Computed substitution effects in a 72-residue minibinder against ADP-ribosylation factor-like protein 11

The target was ADP-ribosylation factor-like protein 11 from Ostreidae, and the starting design was the first baseline.

Target sequence: MGGTCSGASVKGLPKKILIVGNSGAGKTHLLYSWLLGRGDLDPVPTDSFNVERVTSDGGVYMMWDLCGRMDFRLKRRQFFHGTDGVVYVIDPSSDADDAVKDLITVATDRDLSVVPFLILISQRQDVKTDWIVKVQTALKTHKSSTHIMDVDIINQKSIANALSQLDKMFTPANGLHS

Starting design: MRNRPLTPEEKYRYIRAFQEDLSEQGFDQGRFFLLERVVSIIHDAENLDELFARMREFYEEHGLPFPEELAQ

Backbone model:
């Protein structure tokens, strides 16, 4: 049904993607699953950052998985230069005020305010917070495209769909005008 | 023997091993953006011989002794 993949990719340097989010949200697991095409591998924990090259149907990404701990957040800005897109991963069981404040900080940064943001809400059971509204409010002044979706971090198809959505955010729209 | 393509898991393992070694040798934090070159070298290598040859060049370029134990 899905899975139609045109082979038309833009040749050139990989697109730089930051993977950020609150601590424990599953960023490293997503990166590893995307890197190897499997959702069942045991991810290696990050204590600062990981950088990996991920190939998808839509192109090649250089992905920087940045630690979500508060003490590392003060150092994250040095990684922002040259970023082409952001994946922000939210653990819905976490403190909503902290995650929203951090998302605003990242989305309004001068280096990131003009690039696409893909927001992944890491679905677990018993989500009580209306994260859609909170994220939409946090992103209302963001200057580029945003997309919000759920991801089930133990479901390989869900993980792959998130990468496909990232690809779509870099695909030219049908709104071509001179 | 060493003339076969690397599996994706082998590439991951070598990326982690070399990044860890660079960190232990004090690879300057101001140069962490160069780790994208490490990732590219390992992903683009056609076999282990090429991988280690190019990683030795990377270490030499940056004045670091190459960790020969990783290239058994």
């Amino acid at each position: 049904m899905g899975g139609t993949c045109s082979g038309a990719s833009v040749k050139g340097l990989p697109k730089k993607i930051l993977i950020v989010g609150n601590s424990g949200a599953g960023k490293t697991h997503l990166l590893y699953s995307w890197l190897l095409g499997r959702g069942d591998l045991d991810p290696v924990p990050t204590d600062s950052f990981n950088v990996e090259r991920v190939t998808s149907d839509g192109g090649v990404y250089m992905m920087w998985d940045l630690c979500g701990r508060m003490d590392f957040r003060l150092k994250r800005r040095q990684f922002f230069h040259g970023t082409d897109g952001v994946v922000y991963v939210i653990d819905p069981s976490s403190d909503a005020d902290d995650a929203v404040k951090d998302l605003i900080t990242v989305a309004t940064d001068r280096d990131l305010s003009v690039v696409p943001f893909l927001i992944l809400i890491s679905q677990r059971q018993d989500v009580k917070t209306d994260w859609i509204v909170k994220v939409q409010t946090a992103l209302k002044t963001h200057k580029s495209s945003t997309h919000i979706m759920d991801v089930d971090i133990i479901n390989q198809k869900s993980i792959a769909n998130a990468l496909s959505q990232l690809d779509k955010m870099f695909t030219p729209a049908n709104g071509l005008h001179s | 023997m060493r003339n076969r393509p690397l599996t994706p898991e082998e590439k991951y393992r070598y990326i982690r091993a070399f990044q860890e070694d660079l960190s232990e040798q004090g690879f300057d934090q101001g140069r962490f953006f160069l780790l994208e070159r490490v990732v590219s070298i390992i992903h683009d290598a056609e076999n282990l011989d090429e991988l280690f040859a190019r990683m030795r060049e990377f270490y030499e370029e940056h004045g670091l002794p190459f960790p020969e134990e990783l290239a058994q």

All structures and outcomes given here are computational predictions; none was measured in an experiment.

1. With Y12A/R16Q, the binder was predicted to hold the target much less firmly, and the baseline was retained. Both positions lie on helix 1. In the baseline, Y12 packed against target Y32 and L35, while R16 hydrogen-bonded to target N50. The mutated design could not be placed reliably on the target, so its contacts are unknown. Alanine is too small to replace the tyrosine ring, which may have contributed, but the two mutations were not separated.

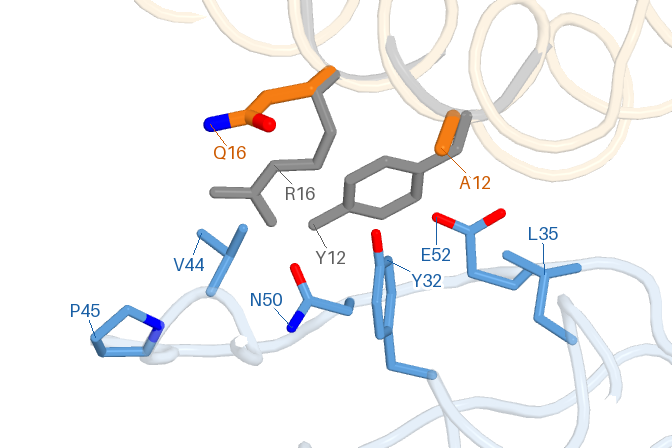
Close-up of Y12A/R16Q laid onto the earlier design's pose, with the old side chains in gray, the new ones in orange and target residues, including Y32, L35 and N50, in blue. The close-ups each come from a single predicted structure, whose polar contacts are dashed; the text follows the consensus of the predictions, so the two can differ.

2. Bearing the V39I/S40K substitutions, the binder was predicted to bind the target far less strongly, so the baseline did not change. On helix 2, V39 had packed against target V51, E52, R53 and M62, and its neighbor S40 had only grazed R53 and M62. No dependable pose was obtained for the mutated design. Lysine at position 40 would bring a positive charge close to target R53, a plausible source of repulsion, although V39I may also have mattered.

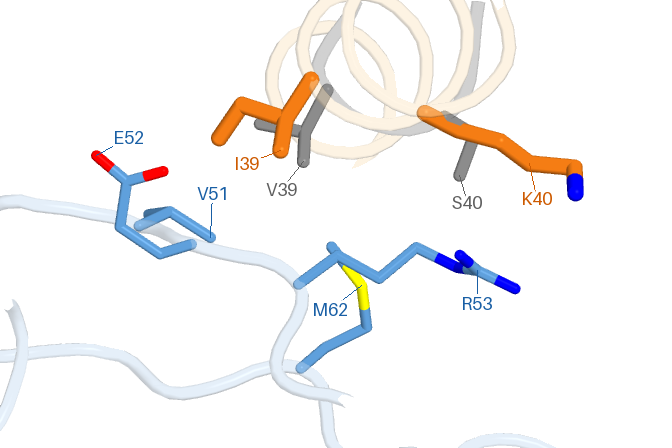
Close-up of V39I/S40K with target residues V51, E52, R53 and M62.

3. Binding after I15Y/R16N/F32A/V39H was predicted to be far weaker, and the baseline stood. Before the change, I15 packed against target E52, R16 hydrogen-bonded to N50, F32 lay against F49, W64, Q78 and F79, and V39 covered V51, E52, R53 and M62. The model did not settle on a trustworthy pose afterward. One possible factor is histidine's polarity at position 39, where valine had met the hydrophobic side chains of V51 and M62. With four mutations together, none can be singled out.

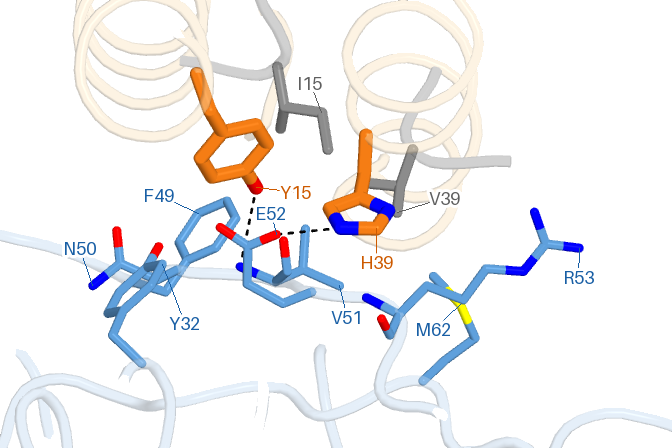
Close-up of V39H and I15Y with target residues including Y32, N50, V51, E52 and M62.

4. With P8S/E36S, the binder was predicted to hold the target less firmly, and the baseline was kept. E36, on helix 2, had packed against target M62 and W64 and hydrogen-bonded to W64; S36 kept only the M62 contact. At position 8, near the start of helix 1, serine made the same marginal contact with target L36 as proline had. The shorter serine side chain probably could not span the distance to W64, which makes E36S the likelier cause, though the pair was tested only together.

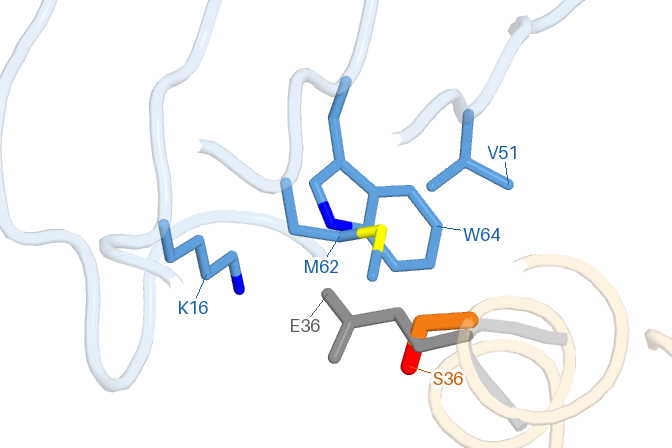
Close-up of E36S with target residues K16, V51, M62 and W64.

5. Bearing the Y12A/F32Q substitutions, the binder was predicted to bind the target far less strongly; the baseline remained in place. Y12 had packed against target Y32 and L35, and F32 against F49, W64, Q78 and F79. The design again lacked a reliable pose, so what A12 and Q32 would touch cannot be stated. Loss of the tyrosine ring at position 12 is one reasonable explanation, but the contribution of F32Q was not isolated.

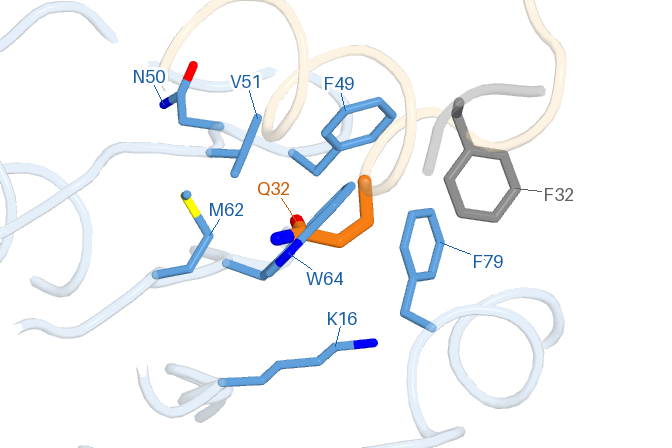
Close-up of F32Q laid onto the earlier design's pose, with target residues including F49, W64 and F79.

6. Binding after L35M was predicted to be stronger, and this design became the new baseline. Position 35 is on helix 2, where leucine had packed against target F49. Methionine packed against the same residue. Since the listed contact was identical before and after, it does not explain the gain. Being a single mutation, however, L35M can be credited with the predicted improvement.

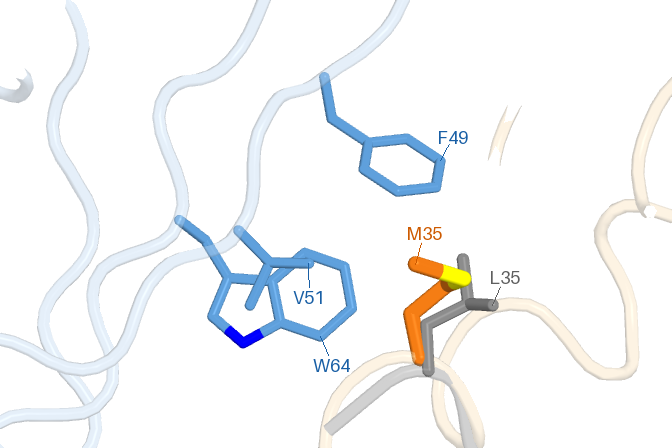
Close-up of L35M with target residues F49, V51 and W64.

7. With S23K/F27L, the binder was predicted to hold the target more firmly, and both mutations were carried into the baseline. S23, on helix 1, had made no steady contact. K23 hydrogen-bonded to target S48 and to the backbone of F49, and also packed against F49. Position 27 had no steady contact with either side chain. Elsewhere, the side chain of binder Q19 exchanged a hydrogen bond to the F49 backbone for one to the V51 backbone, and binder F32 no longer packed against F49. Lysine's long, polar side chain may account for the new contacts, but the gain belongs to the pair.

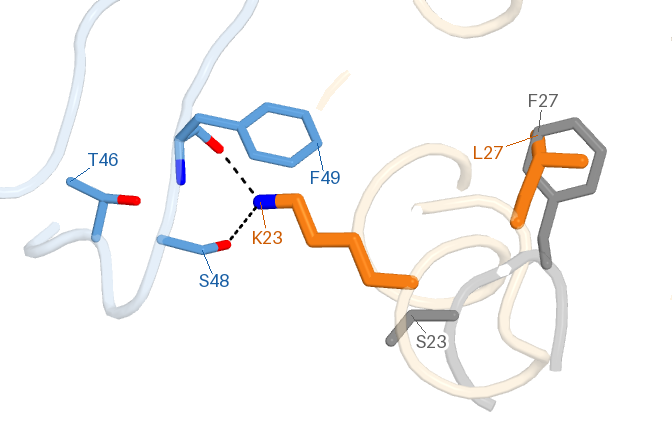
Close-up of S23K/F27L with target residues T46, S48 and F49.

8. Bearing the V39Q substitution, the binder was predicted to bind the target far less strongly, and the baseline was not replaced. V39 had packed against target V51, E52, R53 and M62. No confident placement was available for the glutamine variant. Here the mutation stood alone, so the predicted loss can be assigned to it. A polar amide is probably a poor substitute for valine beside hydrophobic V51 and M62.

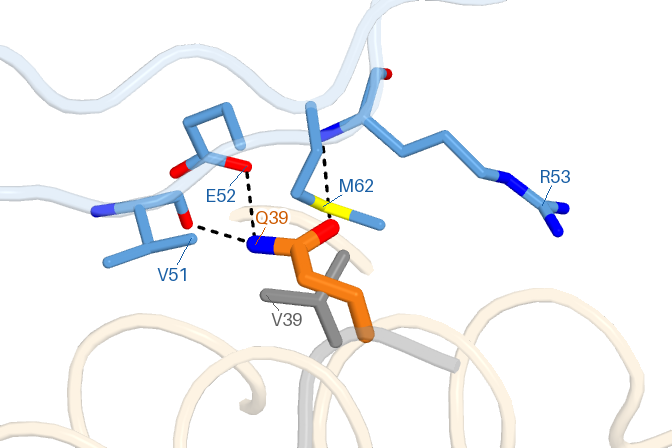
Close-up of V39Q with target residues V51, E52, R53 and M62.

9. Binding after Q19F/F33I/V39W/H43W was predicted to be far weaker, leaving the baseline as before. Previously, the Q19 side chain had hydrogen-bonded to the backbone of target V51, F33 had come only marginally near W64, V39 had packed against V51, E52, R53 and M62, and H43 had packed against R53. The mutated design had no reliable pose. Tryptophan is much larger than valine and may not have fitted at position 39, but the four mutations cannot be disentangled.

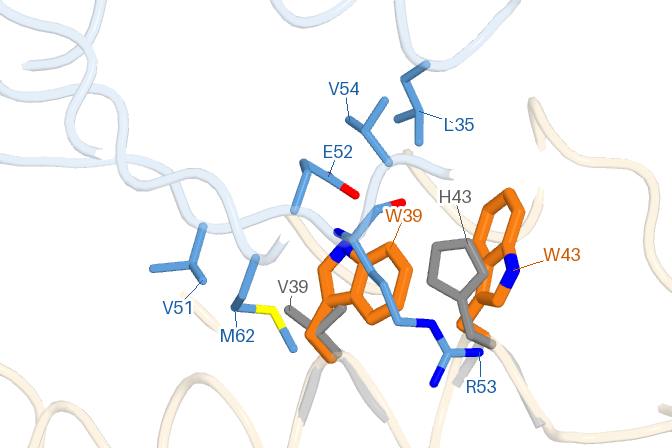
Close-up of V39W and H43W laid onto the earlier design's pose, with target residues including V51, E52, R53 and M62.

10. With I15V/R16Q/G26V/L51V, the binder was predicted to hold the target more firmly, and all four mutations entered the baseline. V15 kept the packing against target E52. R16 had packed against V44 and N50 and hydrogen-bonded to N50; Q16 hydrogen-bonded to both Y32 and N50. V26 packed against F49 and F79, where glycine had made no steady contact, and position 51 on helix 3 had none before or after. Binder Y12 gained packing against P43, and Q19 gained packing against F49 and a hydrogen bond to its backbone, while K23 lost its contacts with S48 and F49. Valine's hydrophobic side chain at position 26 may have helped, but the improvement was shared by the set.

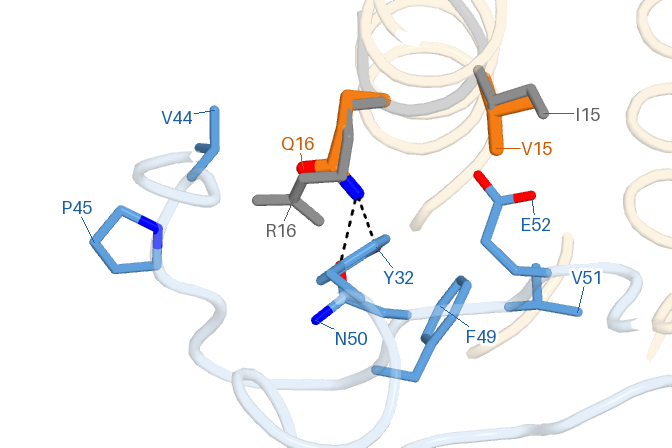
Close-up of R16Q and I15V with target residues including Y32, V44, N50 and E52.

11. Bearing the F32G substitution, the binder was predicted to bind the target with about the same strength, and the baseline was retained. F32 had packed against target W64, Q78 and F79; G32, with no side chain, kept only a slight contact with W64. Binder V26 gained packing against W64, which may have offset part of the loss. The phenylalanine contacts thus appeared less important than their number suggested.

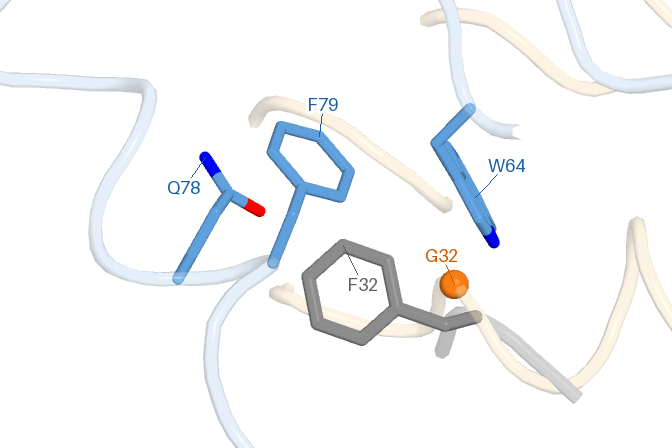
Close-up of F32G with target residues W64, Q78 and F79.

12. Binding after H43Y was predicted to be weaker, so the baseline was unaltered. H43, on helix 2, had hydrogen-bonded to target E52 and packed against R53. Y43 preserved both interactions and added packing against L35. The contacts therefore do not account for the predicted loss.

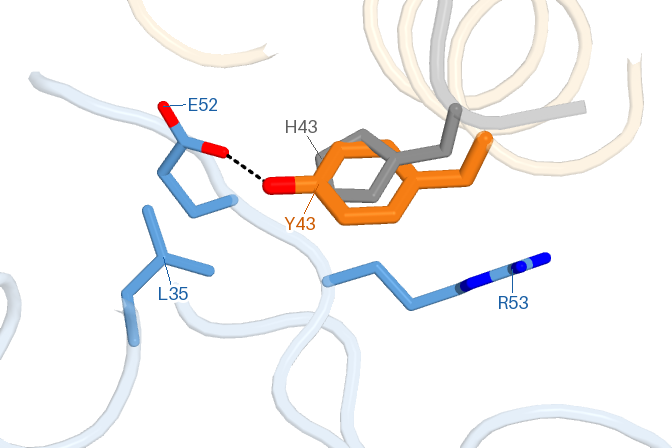
Close-up of H43Y with target residues L35, E52 and R53.

13. With D28E/S40D, the binder was predicted to hold the target less firmly, and the baseline stood. Position 28 made no steady contact in either form. D40 formed a salt bridge with target R53, which S40 had only grazed. Meanwhile, V15 lost its packing against E52, Q19 lost its packing against F49 and its hydrogen bond to the F49 backbone, and K23 regained packing against F49. Binder D44 already paired with R53, so a second acidic partner may have added little. The two mutations were not tested apart.

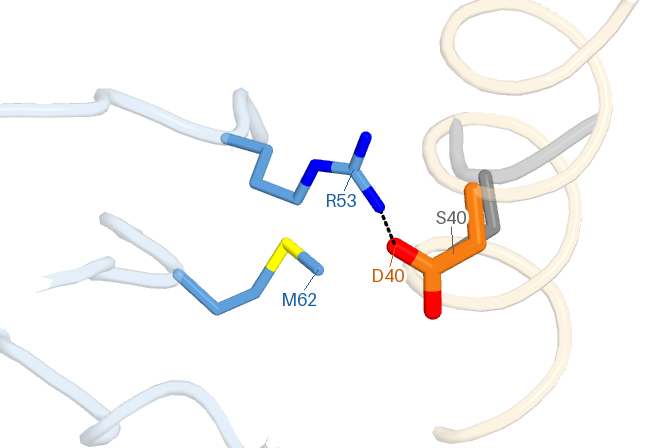
Close-up of S40D with target residues R53 and M62.

14. Bearing the L27Y/F32Y/V39L/D44Q substitutions, the binder was predicted to bind the target far less strongly; the baseline was kept. L27 had packed against target S48, F49, F72 and F79. Y27 touched S48, F72 and K75, and the residue's backbone hydrogen bond to Q78 persisted. Y32 kept W64 but lost Q78 and F79, L39 lost R53, and Q44 lost the salt bridge that D44 had made with R53. Three other binder contacts also disappeared: M35 with F49, E36 with W64, and the H43 hydrogen bond to E52. V26 gained W64. Uncharged glutamine cannot form a salt bridge with R53, which probably contributed, though no single mutation can be blamed.

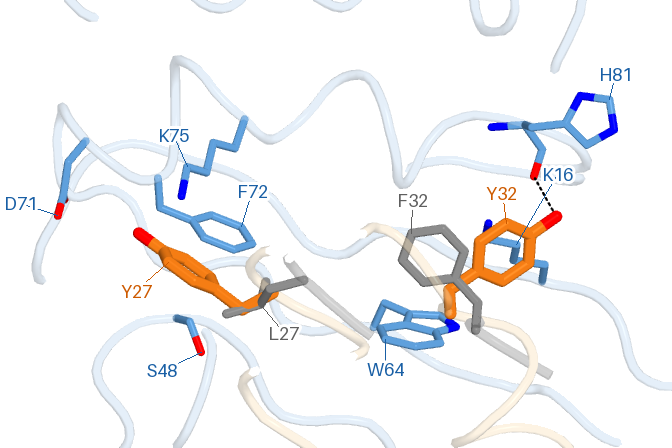
Close-up of L27Y/F32Y with target residues including S48, W64, F72 and K75.

15. Binding after Q19R/V38A was predicted to be about the same, and the baseline did not move. R19 kept the side-chain hydrogen bond to the backbone of target F49, the packing against F49 and the hydrogen bond to N50, but lost the bond to the V51 backbone and the packing against N50. Position 38 had no steady contact either way, and V26 gained packing against W64. Arginine, like glutamine, is polar and can hydrogen-bond, which may explain the tolerance.

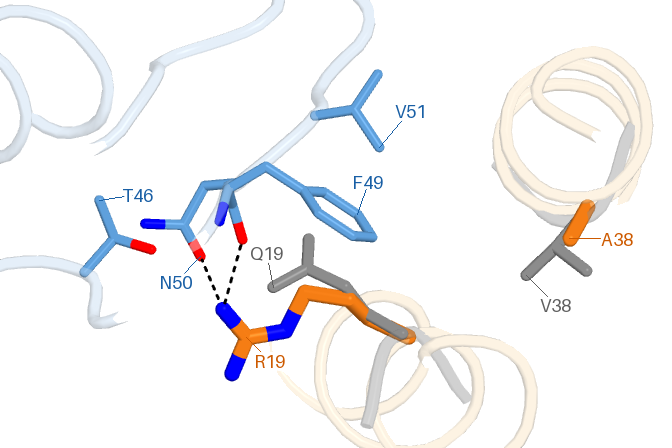
Close-up of Q19R/V38A with target residues T46, F49, N50 and V51.

16. With P8L, the binder was predicted to hold the target about as firmly as before, and the baseline was unchanged. P8 had made marginal contact with target L36; L8 made similarly slight contact with L35 and L36. Binder Y12 lost its packing against P43. Leucine's added hydrophobic surface evidently made little use of this spot.

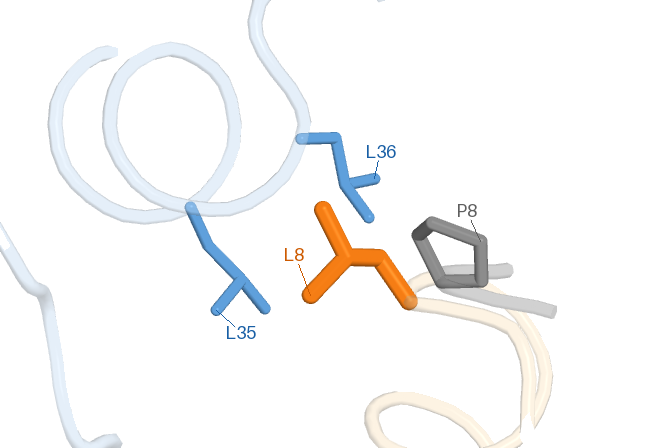
Close-up of P8L with target residues L35 and L36.

The best design overall was therefore the one from paragraph 10, carrying I15V/R16Q/S23K/G26V/F27L/L35M/L51V relative to the start. It was predicted to bind far more strongly than the starting design, with a confidently modeled interface.

Final design: MRNRPLTPEEKYRYVQAFQEDLKEQVLDQGRFFLMERVVSIIHDAENLDEVFARMREFYEEHGLPFPEELAQ

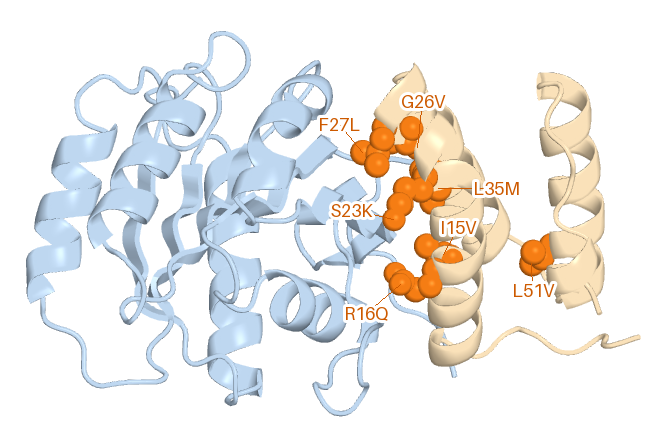
The whole final complex, with the target in pale blue, the binder in pale orange and the side chains that differ from the start shown as orange spheres.

What this target wants from a binder, as far as the predictions show, is two helices that cover its hydrophobic surface and also satisfy nearby polar and charged groups. Position 39 gave the clearest lesson. The predictions favored valine against V51, E52, R53 and M62: glutamine alone was far worse, and isoleucine, histidine, tryptophan and leucine each appeared in far weaker combinations. Methionine was favored over leucine at position 35, facing F49. An aromatic residue at position 12 is advisable near Y32, since both designs with alanine there fared far worse, though never with that change alone.

Polar and charged side chains had their own places. Glutamate at position 36 suited W64 and M62, aspartate at 44 suited R53, and a polar residue at 19 suited the F49–V51 strand, with arginine tolerated; the evidence for all three comes from combined mutations. Histidine was preferred to tyrosine at 43. Lysine at 23, valine at 26 and glutamine at 16 belonged to improved sets, so their separate value is uncertain. Position 32 tolerated even glycine, and position 8 tolerated leucine. The predictions advise against polar or bulkier replacements at 39, and suggest caution with added charge at 40, where lysine and aspartate both occurred in weaker pairs.